The target is a DUF5678 domain-containing protein from Acidobacteriota.

Target sequence: MATLEQIINEARALTPAERRRLHQVLERELEQPAPAKESKPAYPTHEQERAWLEAHRDEYLGEWVALDGDRLLAHGPDARKVYEAARAKGVEAPFVERVQPKVDAFMGGWL

Starting nanobody, numbered sequentially along the chain: DVQLVESGGGLVQAGGSLGLSCAASGTISSNAFMGWYRQAPGKQREMVATSLDARYIDYADSAKGRFTISRDNAKNTVYLQMNSLKPEDTAVYYCNYWRLRGPYGADDYWGQGTQVTVSS

Computed backbone of the complex, before any changes:
Amino acid sequence: MATLEQIINEARALTPAERRRLHQVLERELEQPAPAKESKPAYPTHEQERAWLEAHRDEYLGEWVALDGDRLLAHGPDARKVYEAARAKGVEAPFVERVQPKVDAFMGGWL
Amino acid sequence: DVQLVESGGGLVQAGGSLGLSCAASGTISSNAFMGWYRQAPGKQREMVATSLDARYIDYADSAKGRFTISRDNAKNTVYLQMNSLKPEDTAVYYCNYWRLRGPYGADDYWGQGTQVTVSS
Repeated sequence: MATLEQIINEARALTPAERRRLHQVLERELEQPAPAKESKPAYPTHEQERAWLEAHRDEYLGEWVALDGDRLLAHGPDARKVYEAARAKGVEAPFVERVQPKVDAFMGGWL
Repeated sequence: DVQLVESGGGLVQAGGSLGLSCAASGTISSNAFMGWYRQAPGKQREMVATSLDARYIDYADSAKGRFTISRDNAKNTVYLQMNSLKPEDTAVYYCNYWRLRGPYGADDYWGQGTQVTVSS
């Protein structure tokens, strides 16, 4: 765990612009204490995303999809490209999943 | 809090082979992508090969059939065997550790890169 003094020393190496950005972030955190997640119900029920997957599973089977609610932001065979394309559209934490069959094949009861 | 160290780069003649390795240390998840990207001068960094596990391996079209990614989870090390090398494979090759955290974004760590130069 970095000490306060270590953090201060690293901040002194930042450019003035970077220090201003750091100040803005810290000021925002101090004005919105620990339960910031309550101001944005972003914990994942993902009800819309799951509904989207159910409705479109066959169309995108085997691909990665990036969703924001019921909106498809990107899709393709490369998870990272899909994630980055969704981020480029301004979505900070897109829901990213590989579209798989609803039920994995599994050995029966005698194996 | 992941550190990645690449090794194995160098100069090789066209048609030759080269093996890269990348050792990861720190807080490593078994559910992370590890892989190789490359960047040639004046070009964007591009994926070469990535692996999540033995069943999910992805290659760029330019690497298919010539490059093989493999992974030793006990050593937290990923390898790239490059065969039939071409001058257009010349680039800095970067190791990447990338873990999706769902609604919390991703952990994304890079090595410092190793130069691969393929002479004609």

Every structure and binding outcome here is a computed prediction, not a measurement.

## Trial 1: W98Y

Changing W to Y at position 98, in the binder's CDR3, is predicted to disfavour interaction with the target. Tyrosine offers a smaller, more polar ring, but neither version settles into a reliable pose, so contacts cannot explain the loss. The starting design remains the current lead.

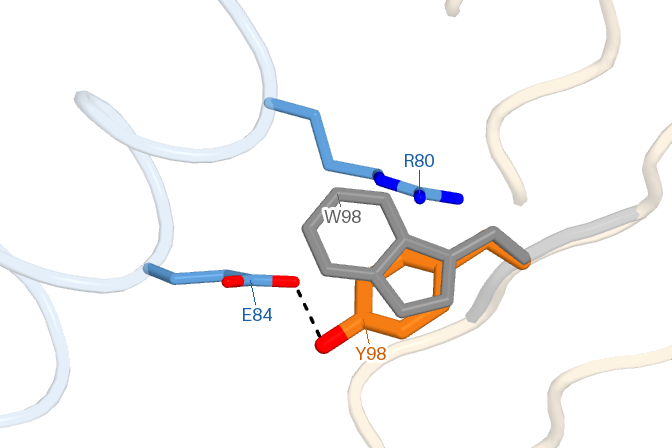
W98Y near target R80 and E84, with the old binder overlaid on the new pose, the old side chain in gray, the new in orange and target residues in blue. Only one of the repeated predictions is pictured each time, with dashes for its possible hydrogen bonds; some don't hold up in repeat predictions, and the text doesn't count them.

## Trial 2: Y56F

With Y to F at position 56, in CDR2, the binder's predicted binding ranks alongside the current lead's. The new ring lies against target R98, though there is no dependable earlier pose for comparison. The hydroxyl seems dispensable at this stage, and the change is not kept.

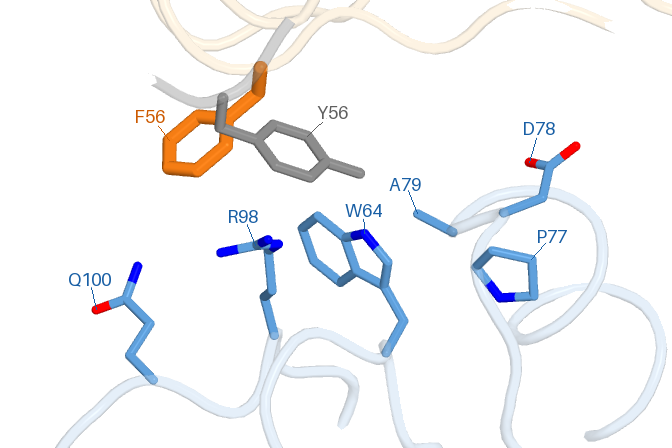
Y56F with target W64, R98 and their neighbours.

## Trial 3: A106M

With A to M at position 106, in CDR3, the binder is expected to bind about the same. Methionine adds a long, flexible, greasy side chain, but the binder's placement stays uncertain. Alanine stays.

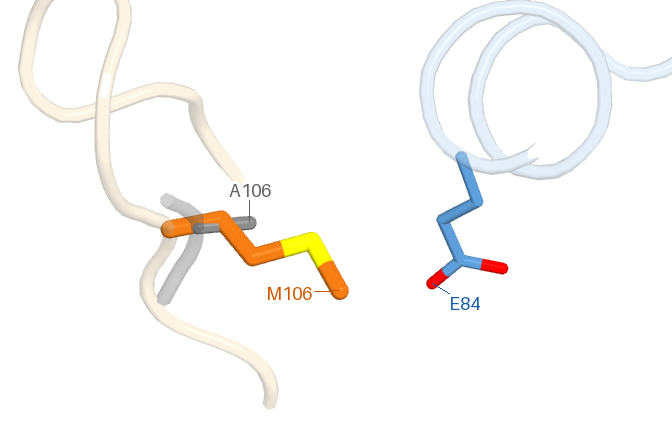
A106M near target E84, with the old binder overlaid on the new pose.

## Trial 4: D108T

After D to T at position 108, also in CDR3, the modelled binder holds the target more loosely than the current lead does. The lost negative charge may matter, but neither design docks clearly enough to show it. Aspartate is retained.

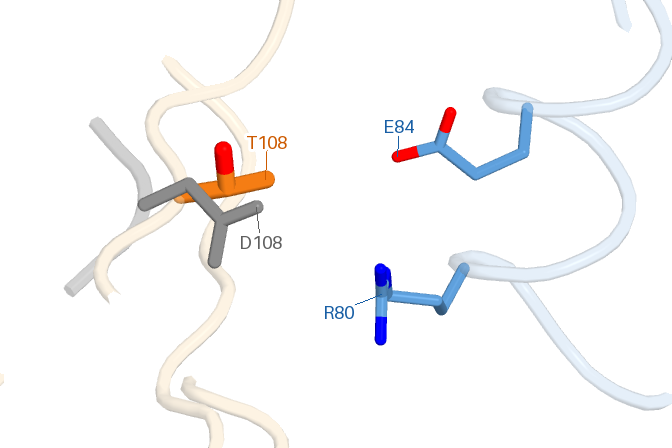
D108T with target R80 and E84.

## Trial 5: D58N

After D to N at position 58, in CDR2, the binder is predicted to bind far more tightly. A credible pose appears, with binder N58 just brushing target P77 and D78.

Asparagine is nearly the same shape as aspartate, but it is neutral and can donate hydrogen bonds. Removing a negative charge beside the target's acidic D78 may relieve repulsion. This variant becomes the current lead.

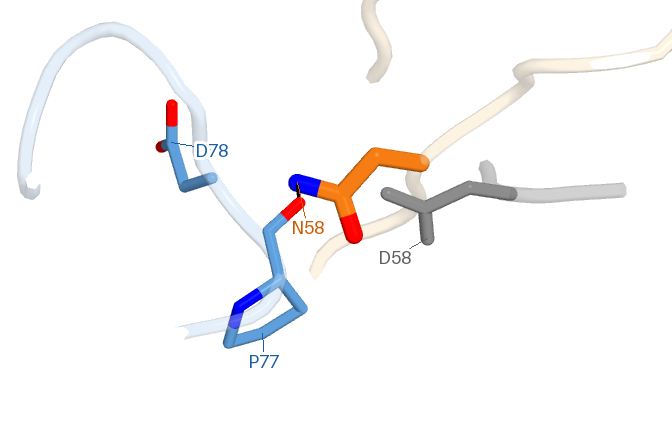
D58N with target P77 and D78.

## Trial 6: R101I

In this model, R to I at position 101, in CDR3, leaves the binder worse at binding. The arginine rests against target T15 and forms a salt bridge with target E18. Isoleucine, shorter and uncharged, finds no lasting contact, and the pose moves.

Binder R55 also stops sitting near the like-charged target R98, but any relief seems too small to offset the lost salt bridge. Arginine stays.

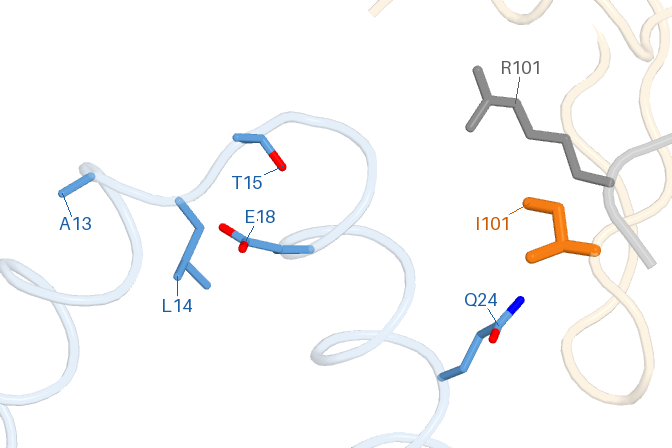
R101I with target T15, E18 and nearby residues.

## Trial 7: G105S

Under G to S at position 105, in CDR3, the predicted interaction is strongly disfavoured. The glycine only grazes target Y83, yet with serine the binder no longer docks convincingly. So light a contact explains little, and the loop may instead depend on glycine's backbone freedom. The change is dropped.

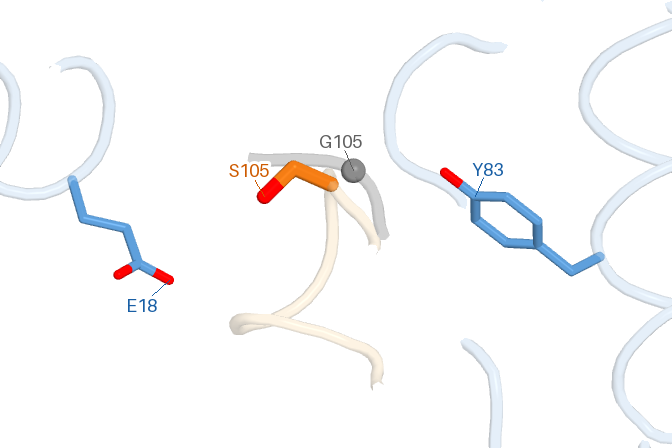
G105S near target E18 and Y83, with the variant overlaid on the earlier pose.

## Trial 8: G105L

With G to L at position 105, the binder ranks far below the current lead in predicted binding. A well-defined pose again disappears. Since a small polar side chain and a larger greasy one both fare badly, the position probably needs glycine's flexibility or lacks room for anything more. Glycine remains.

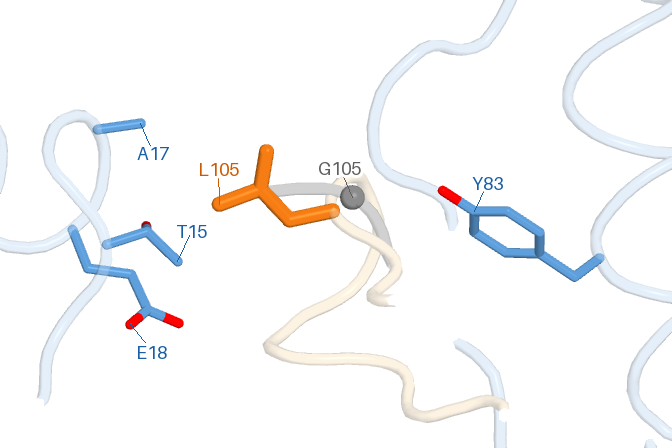
G105L near target T15, A17, E18 and Y83, with the variant overlaid on the earlier pose.

## Trial 9: L100F

With L to F at position 100, in CDR3, the binder is expected to bind worse. Both side chains nestle against target Y83 and V96, but with phenylalanine the pose shifts. Binder Y37 loses its packing on target R80, and binder R55 moves away from target R98.

The rigid ring may fit this hydrophobic patch only by displacing the rest of the binder. Leucine is kept.

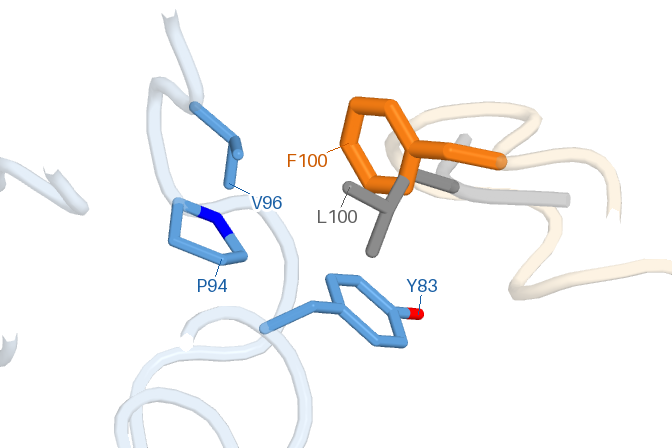
L100F with target Y83, P94 and V96.

## Trial 10: F33W

After F to W at position 33, in CDR1, the modelled grip on the target is much looser than the current lead's. Phenylalanine sits against target W64 and A79, whereas tryptophan leaves the binder without a trustworthy pose. Its double ring may be too bulky for that space, and it is not kept.

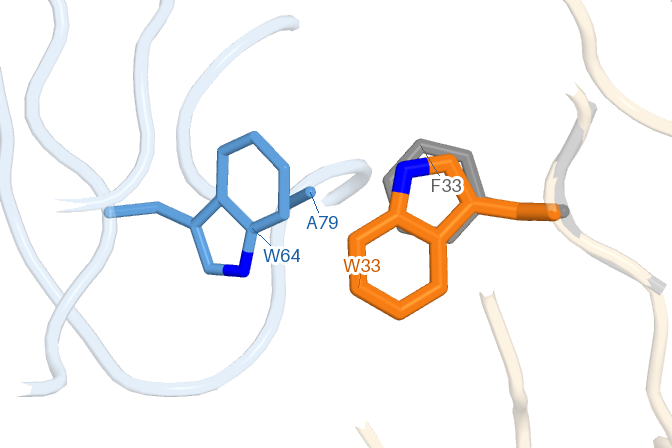
F33W near target W64 and A79, with the variant overlaid on the earlier pose.

## Trial 11: Y56W

After Y to W at position 56, the binder is predicted to bind about as before. Tyrosine packs against target W64 and R98 and hydrogen bonds to target W64 and the backbone of P77. Tryptophan keeps the packing without those bonds, and binder R55 no longer lies close to target R98.

Together with the phenylalanine result, this suggests that a broad ring matters more here than the hydroxyl. Tyrosine stays.

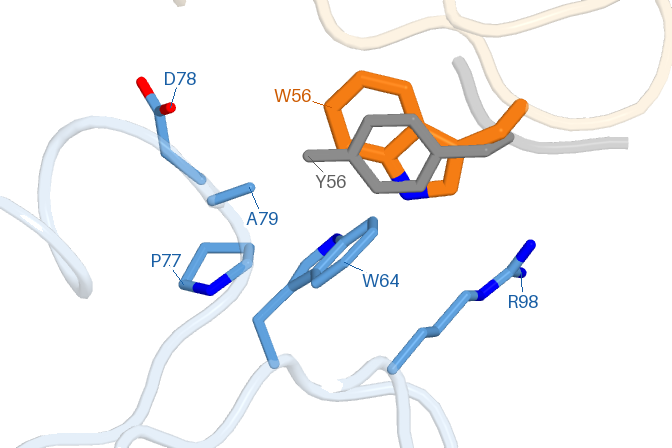
Y56W with target W64, P77, R98 and their neighbours.

## Trial 12: F33Y

In this model, F to Y at position 33 makes for a poorer binder. Packing on target W64 and A79 gives way to hydrogen bonds with target D78 and the backbone of A79, and the binder repositions.

Binder L100, P103 and Y104 pick up target W64, F95 and H46 respectively. Meanwhile binder L52 leaves target W64, and binder R55 and Y56 move off target R98. The new polar contacts apparently do not repay the disturbed packing, so the current lead stands.

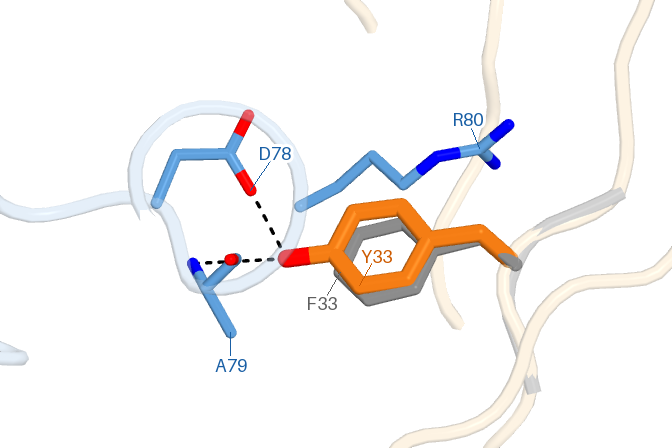
F33Y near target D78, A79 and R80, with the old binder overlaid on the new pose.

## Trial 13: F33I

Under F to I at position 33, the predicted interaction is favoured. Isoleucine keeps the contact with target W64 but gives up A79, and the pose adjusts. In the binder's framework, Y37 trades target R80 for packing and a hydrogen bond with target D78, while M47 settles against target P77. Binder L52 leaves target W64, and binder R55's charge moves away from target R98.

Both larger rings did worse here, so a compact hydrophobic side chain probably lets the framework seat better. This variant becomes the current lead.

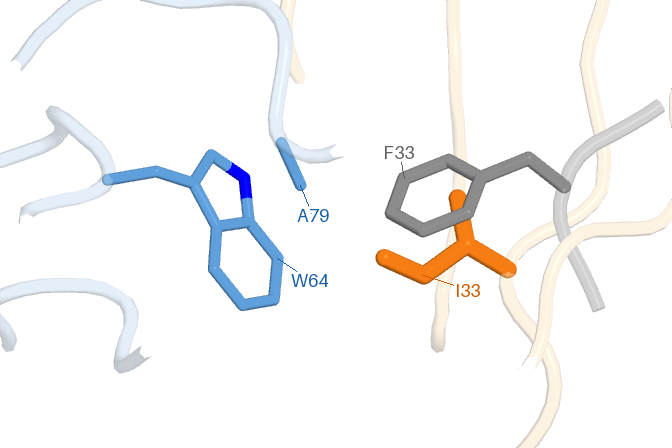
F33I with target W64 and A79.

## Trial 14: L52K

With L to K at position 52, in CDR2, the binder ranks above the current lead in predicted binding. Neither residue touches the target consistently, so contacts do not explain the gain. Lysine may simply suit a solvent-facing position better than leucine. The change is carried forward into the current lead.

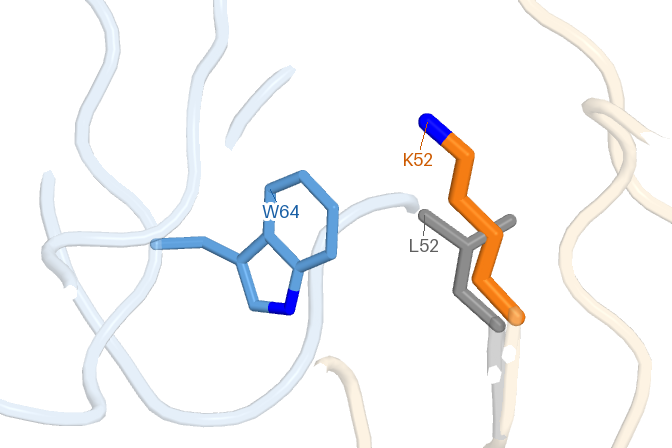
L52K with target W64.

## Trial 15: N58D

With N to D at position 58, restoring the original residue, the binder is expected to bind far worse. In the current lead, asparagine hydrogen bonds to target W64, R98 and the backbone of G62, and rests on target P77. Aspartate keeps the W64 bond and forms a salt bridge with R98, but loses G62 and P77. Binder Y56 also comes off target W64, and binder I57 loses its backbone bond to target R98.

Aspartate lacks the amide that can donate to a backbone carbonyl, and one salt bridge seems a poor trade for that network. Asparagine stays.

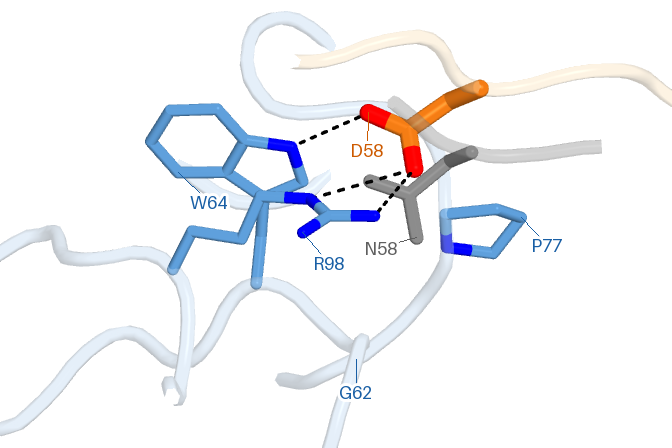
N58D with target G62, W64, P77 and R98.

## Trial 16: Y56H

After Y to H at position 56, the binder's computed hold is far weaker than the current lead's. Tyrosine now lies against target W64, R98 and Q100, while the histidine variant has no reliable placement. Phenylalanine and tryptophan were tolerated in earlier designs, so histidine's ring may be too small and polar for this surface. Tyrosine is retained.

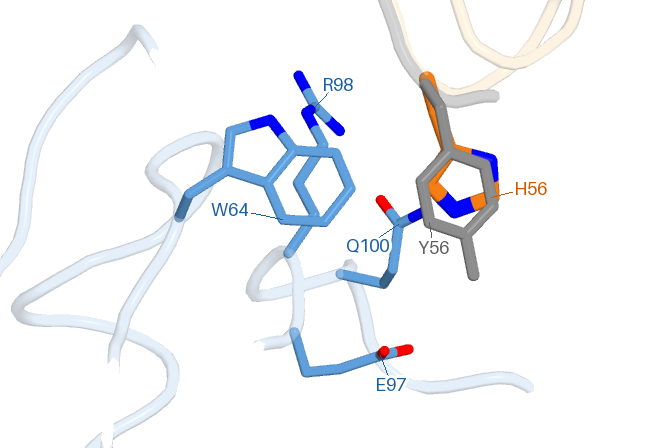
Y56H near target W64, E97, R98 and Q100, with the variant overlaid on the earlier pose.

## Trial 17: N96Y

After N to Y at position 96, at the base of CDR3, the binder is predicted to bind much more loosely. Asparagine makes only glancing contact with target R80, and with tyrosine the pose becomes uncertain. The large ring may crowd the interface or disturb the loop. It is not kept.

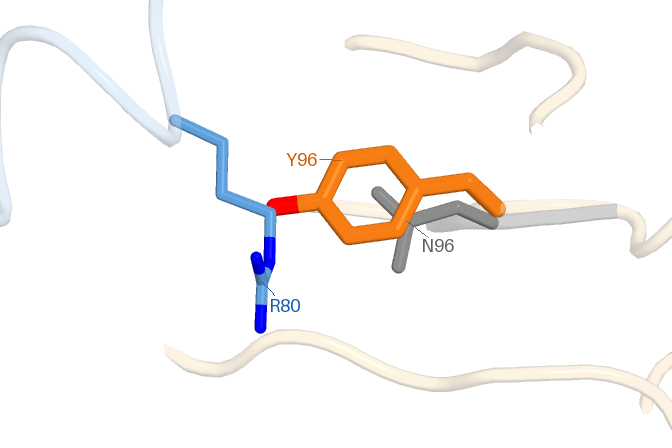
N96Y near target R80, with the variant overlaid on the earlier pose.

## Trial 18: W98H

In this model, W to H at position 98 leaves the binder far worse at binding. Tryptophan spreads across A79, R80 and Y83 on a target helix, and histidine yields no convincing pose. Tyrosine also lost ground in the starting design, which suggests that this spot needs tryptophan's full surface. Tryptophan stays.

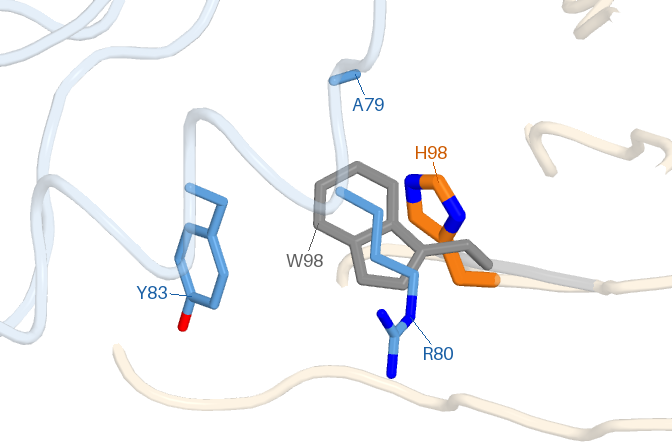
W98H near target A79, R80 and Y83, with the variant overlaid on the earlier pose.

## Trial 19: I57F

Under I to F at position 57, in CDR2, the predicted interaction is disfavoured. Both residues bond to target R98 through their backbone, so the effect is probably indirect. Binder K52 gains packing on target W64 while binder Y56 loses it, suggesting an unhelpful rearrangement of the loop. Isoleucine is kept.

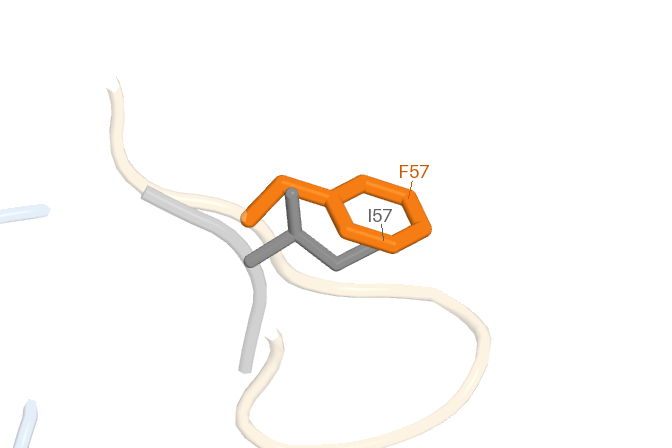
I57F, with no target residue close enough to be drawn.

## What this target wants

The best design is the one from trial 14, carrying F to I at position 33, L to K at position 52 and D to N at position 58. Its predicted binding is far better than the start's, though the modelled interface is only moderately confident.

Final sequence: DVQLVESGGGLVQAGGSLGLSCAASGTISSNAIMGWYRQAPGKQREMVATSKDARYINYADSAKGRFTISRDNAKNTVYLQMNSLKPEDTAVYYCNYWRLRGPYGADDYWGQGTQVTVSS

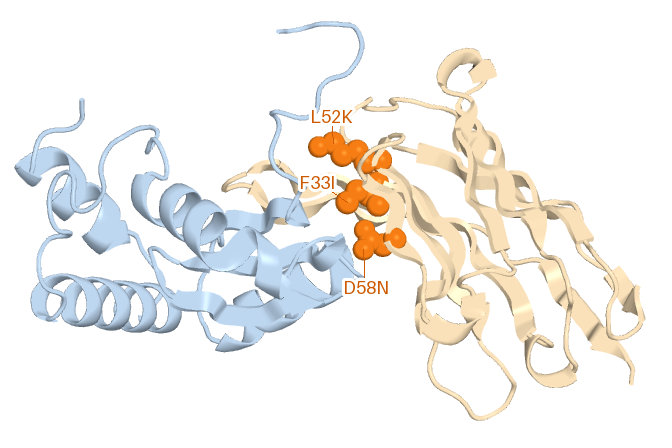
The whole final complex, with the target in pale blue, the binder in pale orange and the changed side chains as orange spheres.

Around the target's W64 and R98, the predictions favour a compact hydrophobic residue at binder position 33, a broad aromatic ring at 56 and a neutral amide at 58. The backbones of binder R55 and I57 add hydrogen bonds to target R98, with R55 also reaching Q100. Lysine is preferred to leucine at binder position 52, for reasons the contacts leave open.

On the target's helix, they favour binder W98 across A79, R80 and Y83, and binder L100 against Y83 and V96. Binder D108 forms a salt bridge with target R80, despite lying near the acidic E84. Binder A106 rests on target Y83 and binder W110 on target R80, while framework Y37 and M47 cover the target's P77 and D78 loop.

In the binder, the predictions argue against aspartate at 58, smaller rings at 98, histidine at 56, and added bulk at 33, 57, 96 or 100. They also favour leaving G105 and the charges at 101 and 108 in place. A new hydrogen bond or salt bridge is not expected to help when it comes at the cost of the surrounding fit.